Designing a minibinder against a Bacteroides AbrB/MazE/SpoVT family protein

A phenylalanine sits on a strand in the middle of this site, offering an aromatic ring among mostly polar and positively charged neighbors. It belongs to the target, an AbrB/MazE/SpoVT family DNA-binding domain-containing protein from Bacteroides. All structures and binding outcomes here come from computation, and none has been measured.

The target sequence is: MQSILGNTRKADITFYASGRIDISARVAKHLQLSRGDVLDIMIDQDEFYLYVRLRSPNGRHEAMVFPTNKAGNHFRTSSSRLCTAILQECKATAKARLCVGEPTENEYGKLLPIITKYLL

The starting binder, 90 residues long, is: GSSPAALARLRRLIRDFIIMMSYYTKWYFDLRAEIAEQRAAVRAARENGESEERLEELEEELQELEDDLAEFLELVRDDIAEFRRRLRAQ

Folding the sequences together gives this model.
Amino acid sequence: MQSILGNTRKADITFYASGRIDISARVAKHLQLSRGDVLDIMIDQDEFYLYVRLRSPNGRHEAMVFPTNKAGNHFRTSSSRLCTAILQECKATAKARLCVGEPTENEYGKLLPIITKYLL
Amino acid sequence: GSSPAALARLRRLIRDFIIMMSYYTKWYFDLRAEIAEQRAAVRAARENGESEERLEELEEELQELEDDLAEFLELVRDDIAEFRRRLRAQ
């Protein structure tokens, strides 16, 4: 049985046990994502922050993003390590559908807080 | 007869395509595995006599996964076609 209004809250980012990460247009806009960018997550005082890391032309390509729709504003990547960390923090098993907070900025560029306390 | 710059562009084009296809290959098999698991979950729920509401939830999730795979394969096809076009332009 679903509520009459349904769940209207769309996930900003979804982490799967398989290592798949689905990235919404909102996150992509905040981070100014382009095809081939590499994502990482920084942990500071138990807070998780999504950001675009510097990549080497010959560096590893874990967590490299690619568009998933024709408009080019939704993205996907893969990283078993990032998914494991997030799923463990959320105490989730198959997937975690999460919201993000407002971006901040430091020496690594834009940081996007991942709201790990409220699964959608 | 290609210049060194043209060869470098060709190498980057091919490398970028191979990298992209490595992600797409992994996602293809991951999505197929997810669909197989969801089909098994639907079958188990039926065999265990779970509620009609629960069965509808599981079947909706299965349909969403199948739709996701279909959309993904369309995008893969489009990207392969774009790669072929870029190769011919070299």

The binder's first helix gathers Met20, Tyr23, Tyr24 and Trp27 around that ring, target Phe66. Its second helix rests Leu75 on the target loop from Thr68 to Lys70. Each mutant is built on and compared with the parent sequence, meaning the best design so far, and every substitution is in the binder.

The first mutant has phenylalanine in place of Tyr23 and methionine in place of Leu75, the loop contact. Tyr23 hydrogen-bonds to the target backbone at His61, Ala63 and Met64 and lies against Met64, Phe66 and Ser78. The pair comes out far behind in the prediction, with no reliable placement on the target. Phenylalanine lacks the hydroxyl for those bonds, a plausible cause, though the methionine may contribute.

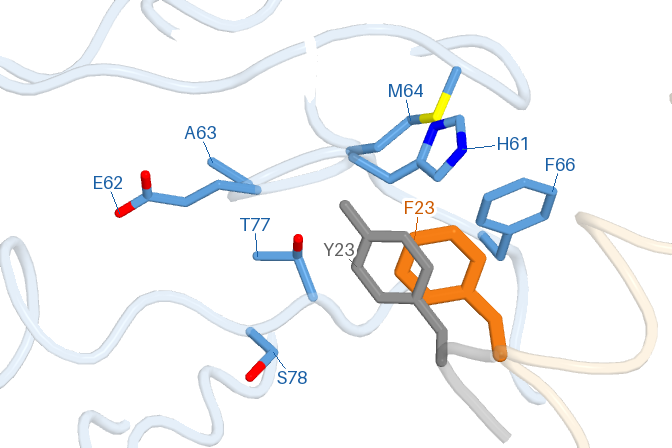
Phenylalanine in place of Tyr23 near target His61, Met64 and Phe66, with the old side chain gray, the new one orange and target residues blue. Each close-up shows one of several predicted models, with close polar atoms joined by dashes; a bond that most other predictions lack is treated as absent in the text.

At the same two positions, the next mutant puts alanine in place of Tyr23 and tryptophan in place of Leu75. It is strongly disfavored by the calculation, and its binding mode is uncertain. Alanine gives up both ring and hydroxyl, while tryptophan may fit the loop poorly.

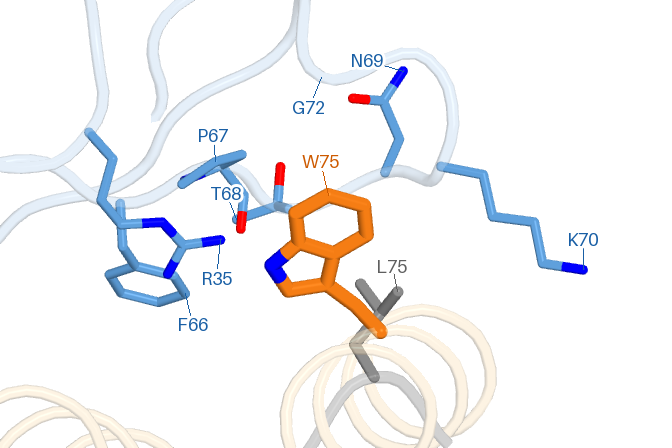
Tryptophan in place of Leu75, beside target Thr68, Asn69 and Lys70.

Glycine in place of Ser22 and aspartate in place of Leu65 alter one residue on each helix, neither in steady contact with the target. Together they are predicted to boost binding greatly, and this mutant becomes the parent sequence. The new residues make no lasting contact either, so the contacts do not explain the gain.

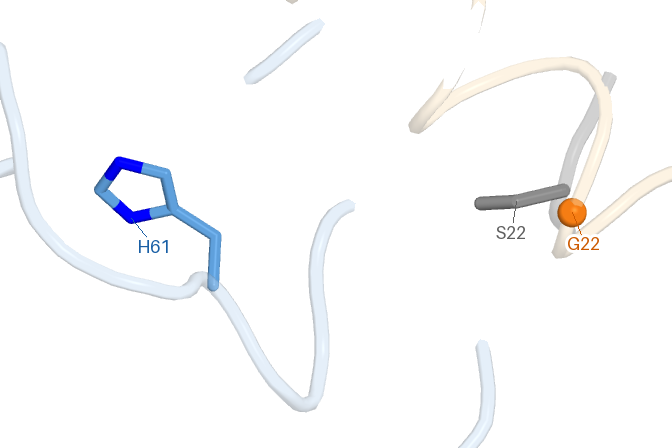
Glycine in place of Ser22, with target His61.

Next come methionine in place of Tyr24, which leans on target Phe66, and aspartate in place of Leu75 at the loop. This mutant is expected to be a much weaker binder. No dependable complex emerges, perhaps because an aromatic contact goes just as a nonpolar packing residue turns into a charge.

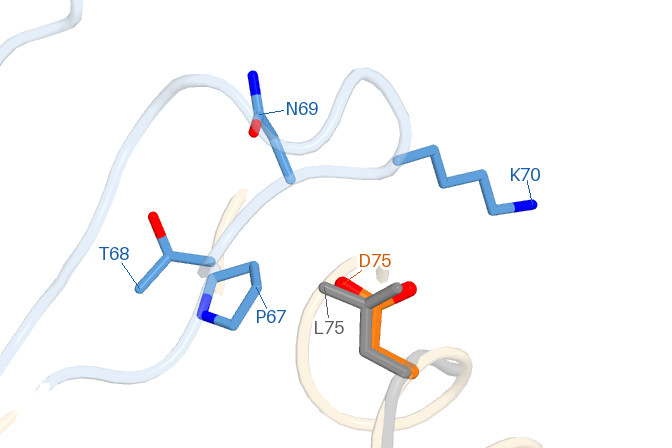
Aspartate in place of Leu75, overlaid on the parent's pose beside target Pro67 through Lys70.

Another mutant carries asparagine in place of the backbone-bonding Tyr23 and glutamine in place of both Glu74 and Asp79, which form salt bridges with target Lys70 and Arg35, respectively. It is predicted to destabilize the complex severely. Asn23 only grazes target Phe66 and Ser78, Gln74 loses touch, and Gln79 holds Arg35 by a hydrogen bond alone. Contacts gained elsewhere apparently cannot offset the lost ring and charge pairs.

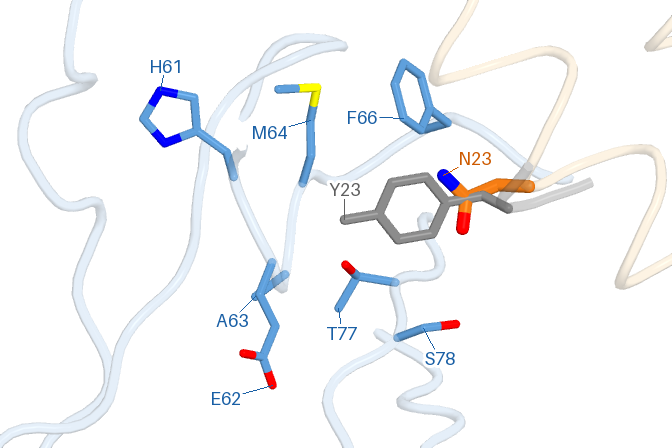
Asparagine in place of Tyr23, among target His61, Met64, Phe66 and Ser78.

Alanine in place of Tyr23 returns, now with phenylalanine in place of Trp27, which covers target Phe66, Arg76 and Thr77 and hydrogen-bonds to Ser78. The prediction puts this mutant far behind. The binder shifts: Ala23 hardly reaches the target, Phe27 meets target Phe66 and Arg76, and binder Met20 leaves Phe66. The missing tyrosine may be what lets it slide.

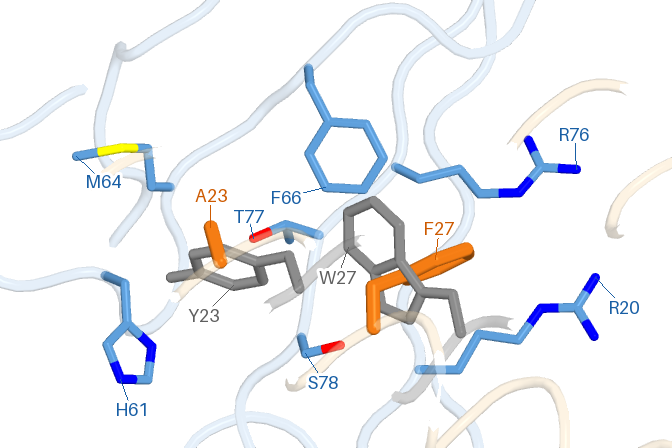
Alanine in place of Tyr23 and phenylalanine in place of Trp27, near target Met64, Phe66 and Arg76.

Phenylalanine in place of Trp27 is then paired with phenylalanine in place of Asp79, the partner of target Arg35. The calculation heavily disfavors the pair and finds no convincing bound arrangement. Trading a salt bridge for a nonpolar ring could be costly, but the two effects cannot be separated here.

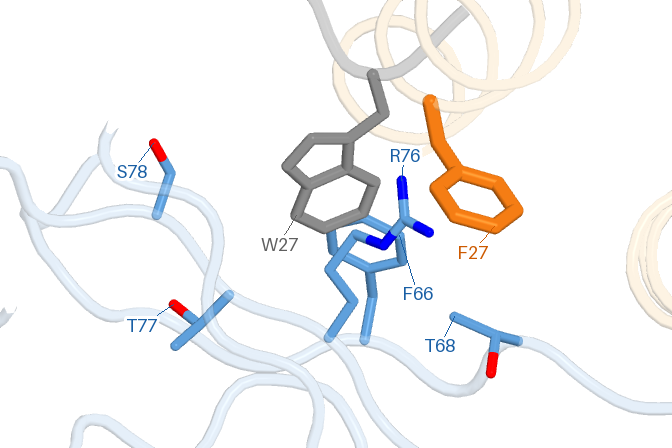
Phenylalanine in place of Trp27, with target Phe66, Thr68 and Arg76.

A further mutant combines leucine in place of Met20, which touches target Phe66, with phenylalanine in place of both Trp27 on the target's strands and Leu75 on its loop. It is predicted to diminish binding sharply, leaving the binder's position unresolved. Reshaping these packing residues all at once may spoil the fit, even though all stay hydrophobic.

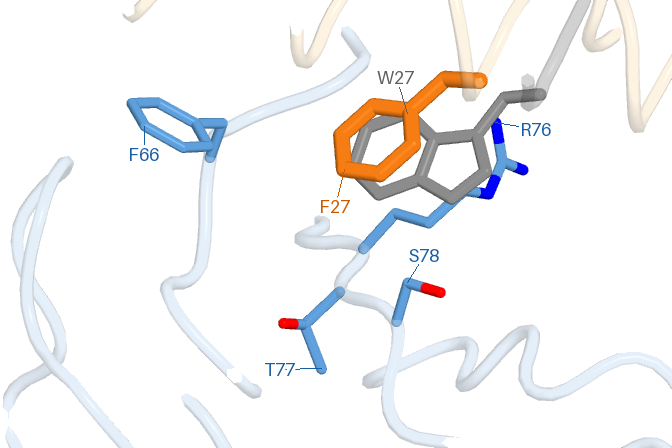
Phenylalanine in place of Trp27, near target Phe66, Arg76, Thr77 and Ser78.

Glutamine in place of Trp27 removes the large ring beside target Phe66, while leucine in place of Asp65 reverts a position with no steady contact. This mutant comes out behind in the prediction. Gln27 hydrogen-bonds to the target backbone at Pro67 and touches Thr68 and Arg76, and Leu65 stays unengaged. The cost could lie in lost aromatic surface or in undoing part of the earlier gain.

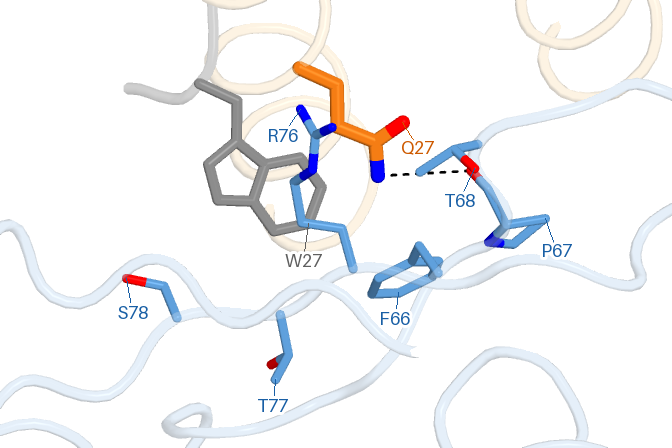
Glutamine in place of Trp27, with target Pro67, Thr68 and Arg76.

The next mutant has histidine in place of Glu34, which pairs with target Arg20, and glycine in place of Glu71, which lies against target Asn69 and Lys70 and bonds to the latter's backbone. A far weaker binder is expected. There is no trustworthy pose to inspect, but removing acids near basic target residues may hurt, as may losing the side chain that reaches the loop.

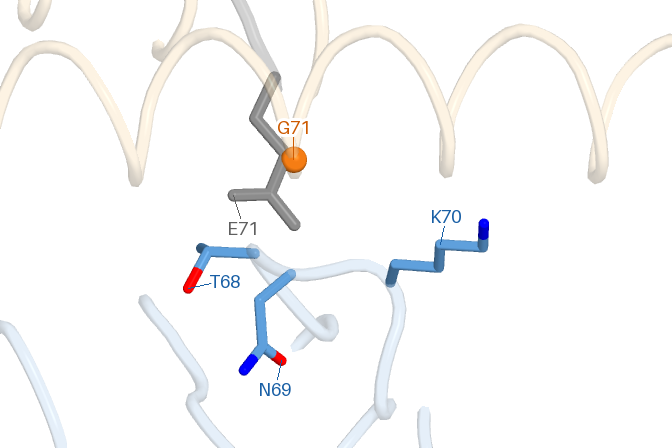
Glycine in place of Glu71, beside target Thr68, Asn69 and Lys70.

Phenylalanine in place of Ile19, which just brushes target Met64, comes with leucine in place of Tyr24, a neighbor of target Phe66. The combination is predicted to destabilize the complex greatly. Phe19 reaches target Arg60, but Leu24 holds no contact, and binder Tyr23 loses its hold on target Ala63 and Met64. Nearby substitutions seem able to unseat that tyrosine.

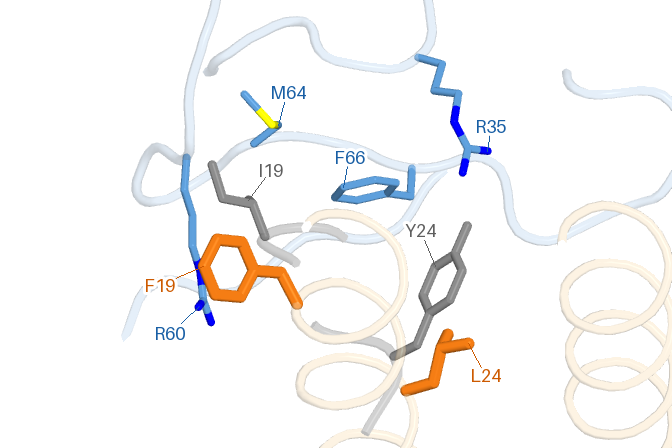
Phenylalanine in place of Ile19 and leucine in place of Tyr24, with target Arg35, Arg60, Met64 and Phe66.

Another mutant puts tyrosine in place of Trp27, over the target's strands, and tryptophan in place of both Glu71 and Leu75, which share target Asn69 and Lys70. It is strongly disfavored by the calculation and has no well-defined pose. Two bulky rings a helical turn apart may crowd the loop.

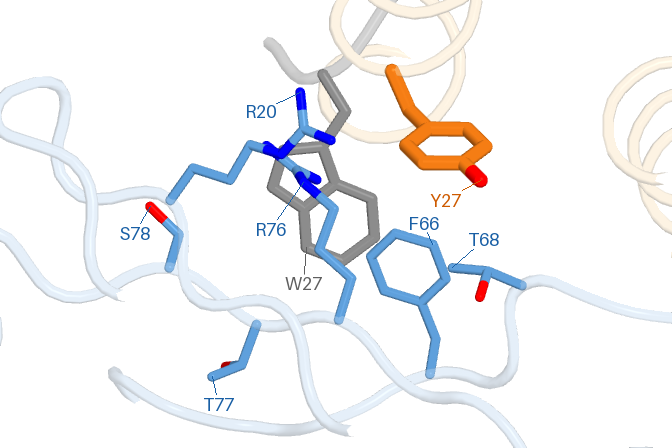
Tyrosine in place of Trp27, near target Phe66, Arg76 and Ser78.

Leucine in place of Ser2, a loop residue without steady target contact, accompanies phenylalanine in place of Trp27, whose ring still spans target Phe66, Arg76 and Thr77. This mutant comes out ahead in the prediction and becomes the parent sequence. Leu2 remains unengaged, and Phe27 rests on target Arg76 and Thr77. Binder Asp68 gains a salt bridge to target Arg76, and binder Tyr23 and Lys26 gain packing on target Arg60 and Ser78, though Glu34 loses target Arg20. The smaller ring may let its neighbors settle, suggesting that the earlier Phe27 mutants suffered from their accompanying substitutions.

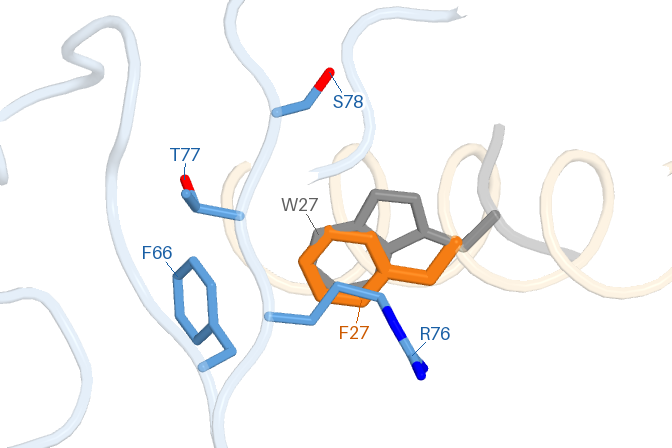
Phenylalanine in place of Trp27, beside target Phe66, Arg76 and Thr77.

Tyrosine now goes in place of both Asp30, which lies against target Arg20, and Asp65, which skims it. The substitutions are predicted to diminish binding greatly, and no clear pose results. Small acids probably suit this arginine's surroundings better than large neutral rings.

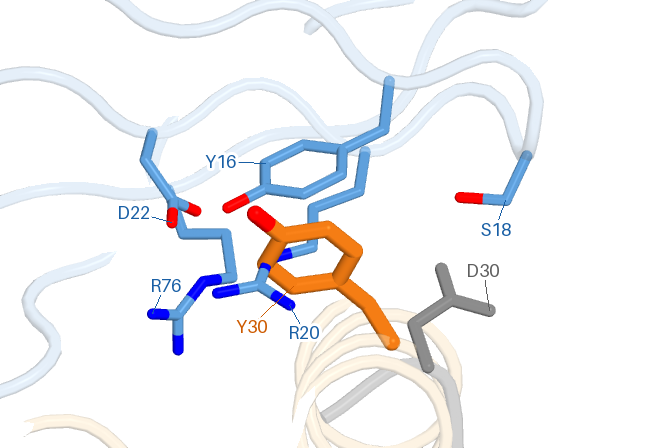
Tyrosine in place of Asp30, overlaid on the parent's pose near target Ser18, Arg20 and Arg76.

The following mutant has valine in place of Arg15, threonine in place of Lys26 and alanine in place of Glu34. In the parent sequence, Arg15 has no steady partner, Lys26 bonds to the backbone of target Ser18 and touches Ser78, and Glu34 pairs with target Lys95. The calculation favors this mutant, so all three substitutions carry forward. The new residues make little or no contact, and Glu71 loses its backbone bond to target Lys70, but binder Asp30 gains a hydrogen bond to target Ser18 and a salt bridge with Arg20. Shorter neighbors may give that aspartate better access.

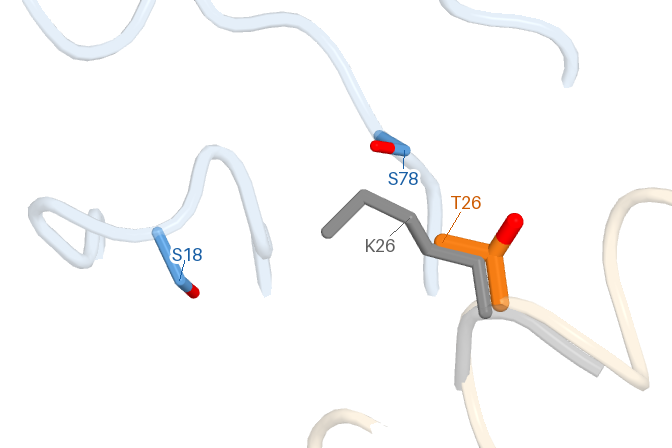
Threonine in place of Lys26, with target Ser18 and Ser78.

Alanine in place of Tyr24 is combined with glutamine in place of both Leu31 and Leu75. Tyr24 now bonds to target Arg35 as well as touching Phe66, Leu31 grazes target Arg20 and Arg76, and Leu75 covers target Pro67 through Asn69. The mutant falls far behind in the prediction and cannot be placed reliably. Lost packing on both helices is a likely reason.

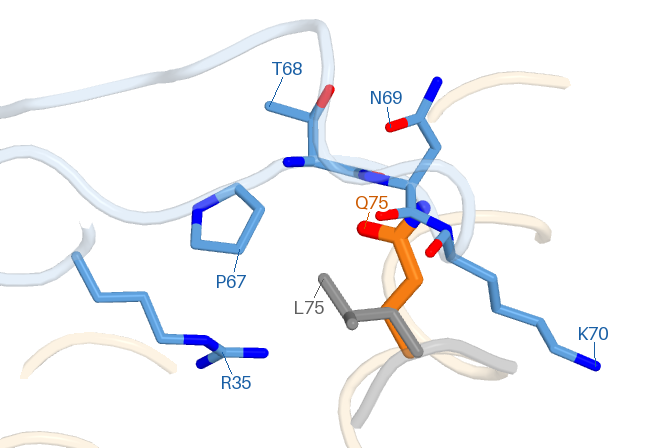
Glutamine in place of Leu75, overlaid on the parent's pose beside target Pro67, Thr68 and Asn69.

Phenylalanine in place of Leu31 and aspartate in place of Glu71 alter two marginal contacts, the first with target Arg20 and Arg76, the second with target Thr68 and Asn69. The mutant comes out about level in the prediction, and the parent sequence stays. Phe31 meets target Thr68, while Asp71 touches target Asn69 and bonds to the Lys70 backbone. Binder Arg12 and Ile19, however, release target Asn58 and Gly59, so gains and losses may cancel.

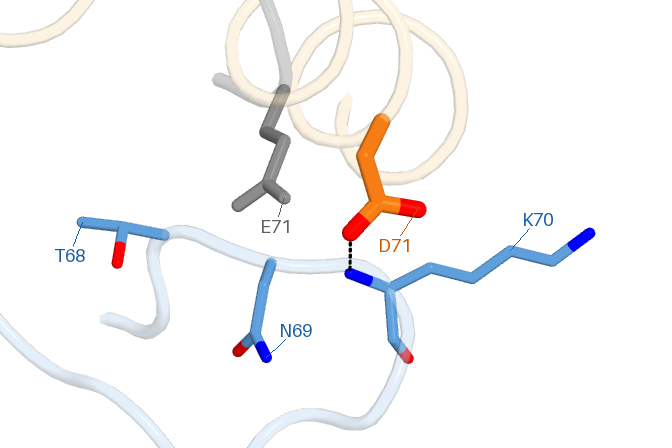
Aspartate in place of Glu71, near target Thr68, Asn69 and Lys70.

The best design overall therefore carries Leu2, Val15, Gly22, Thr26, Phe27, Ala34 and Asp65. Its interface is confidently modelled, and it is expected to be a much stronger binder than the starting design.

Its sequence is: GLSPAALARLRRLIVDFIIMMGYYTTFYFDLRAAIAEQRAAVRAARENGESEERLEELEEELQEDEDDLAEFLELVRDDIAEFRRRLRAQ

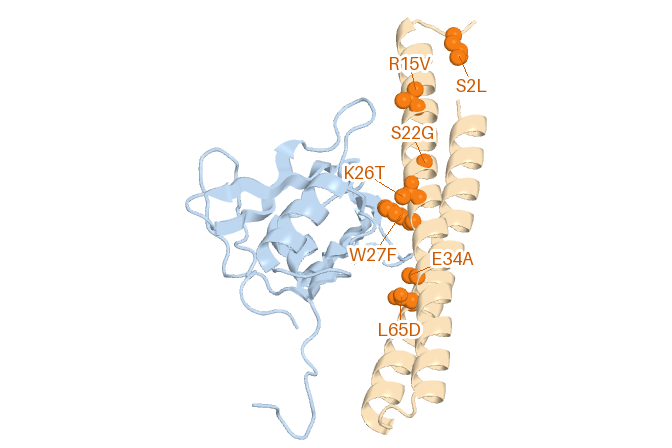
The whole final complex, with the target pale blue, the binder pale orange and side chains that differ from the start as orange spheres.

Against this target, the predictions favor a tyrosine at binder position 23, its ring on target Met64 and Phe66 and its hydroxyl available to the nearby backbone. Binder Ile19, Met20 and Tyr24 complete that core. Position 27 does best with an aromatic ring against target Arg76 and Thr77, where phenylalanine suffices. Leucine is preferred at position 75, although every replacement there came with other substitutions.

Around the core, the predictions favor acids facing the target's basic residues: binder Asp30, Glu61, Asp68, Asp78 and Asp79 pair with target Arg20, Lys95, Arg76, Lys70 and Arg35, respectively. Short side chains at 26 and 34 appear to suit Asp30, and the Gly22 and Asp65 pair is worth keeping despite its unexplained benefit. The predictions disfavor combinations that replace Tyr23 or Tyr24, remove the charge at 30 or 79, or put bulky or polar residues at 75.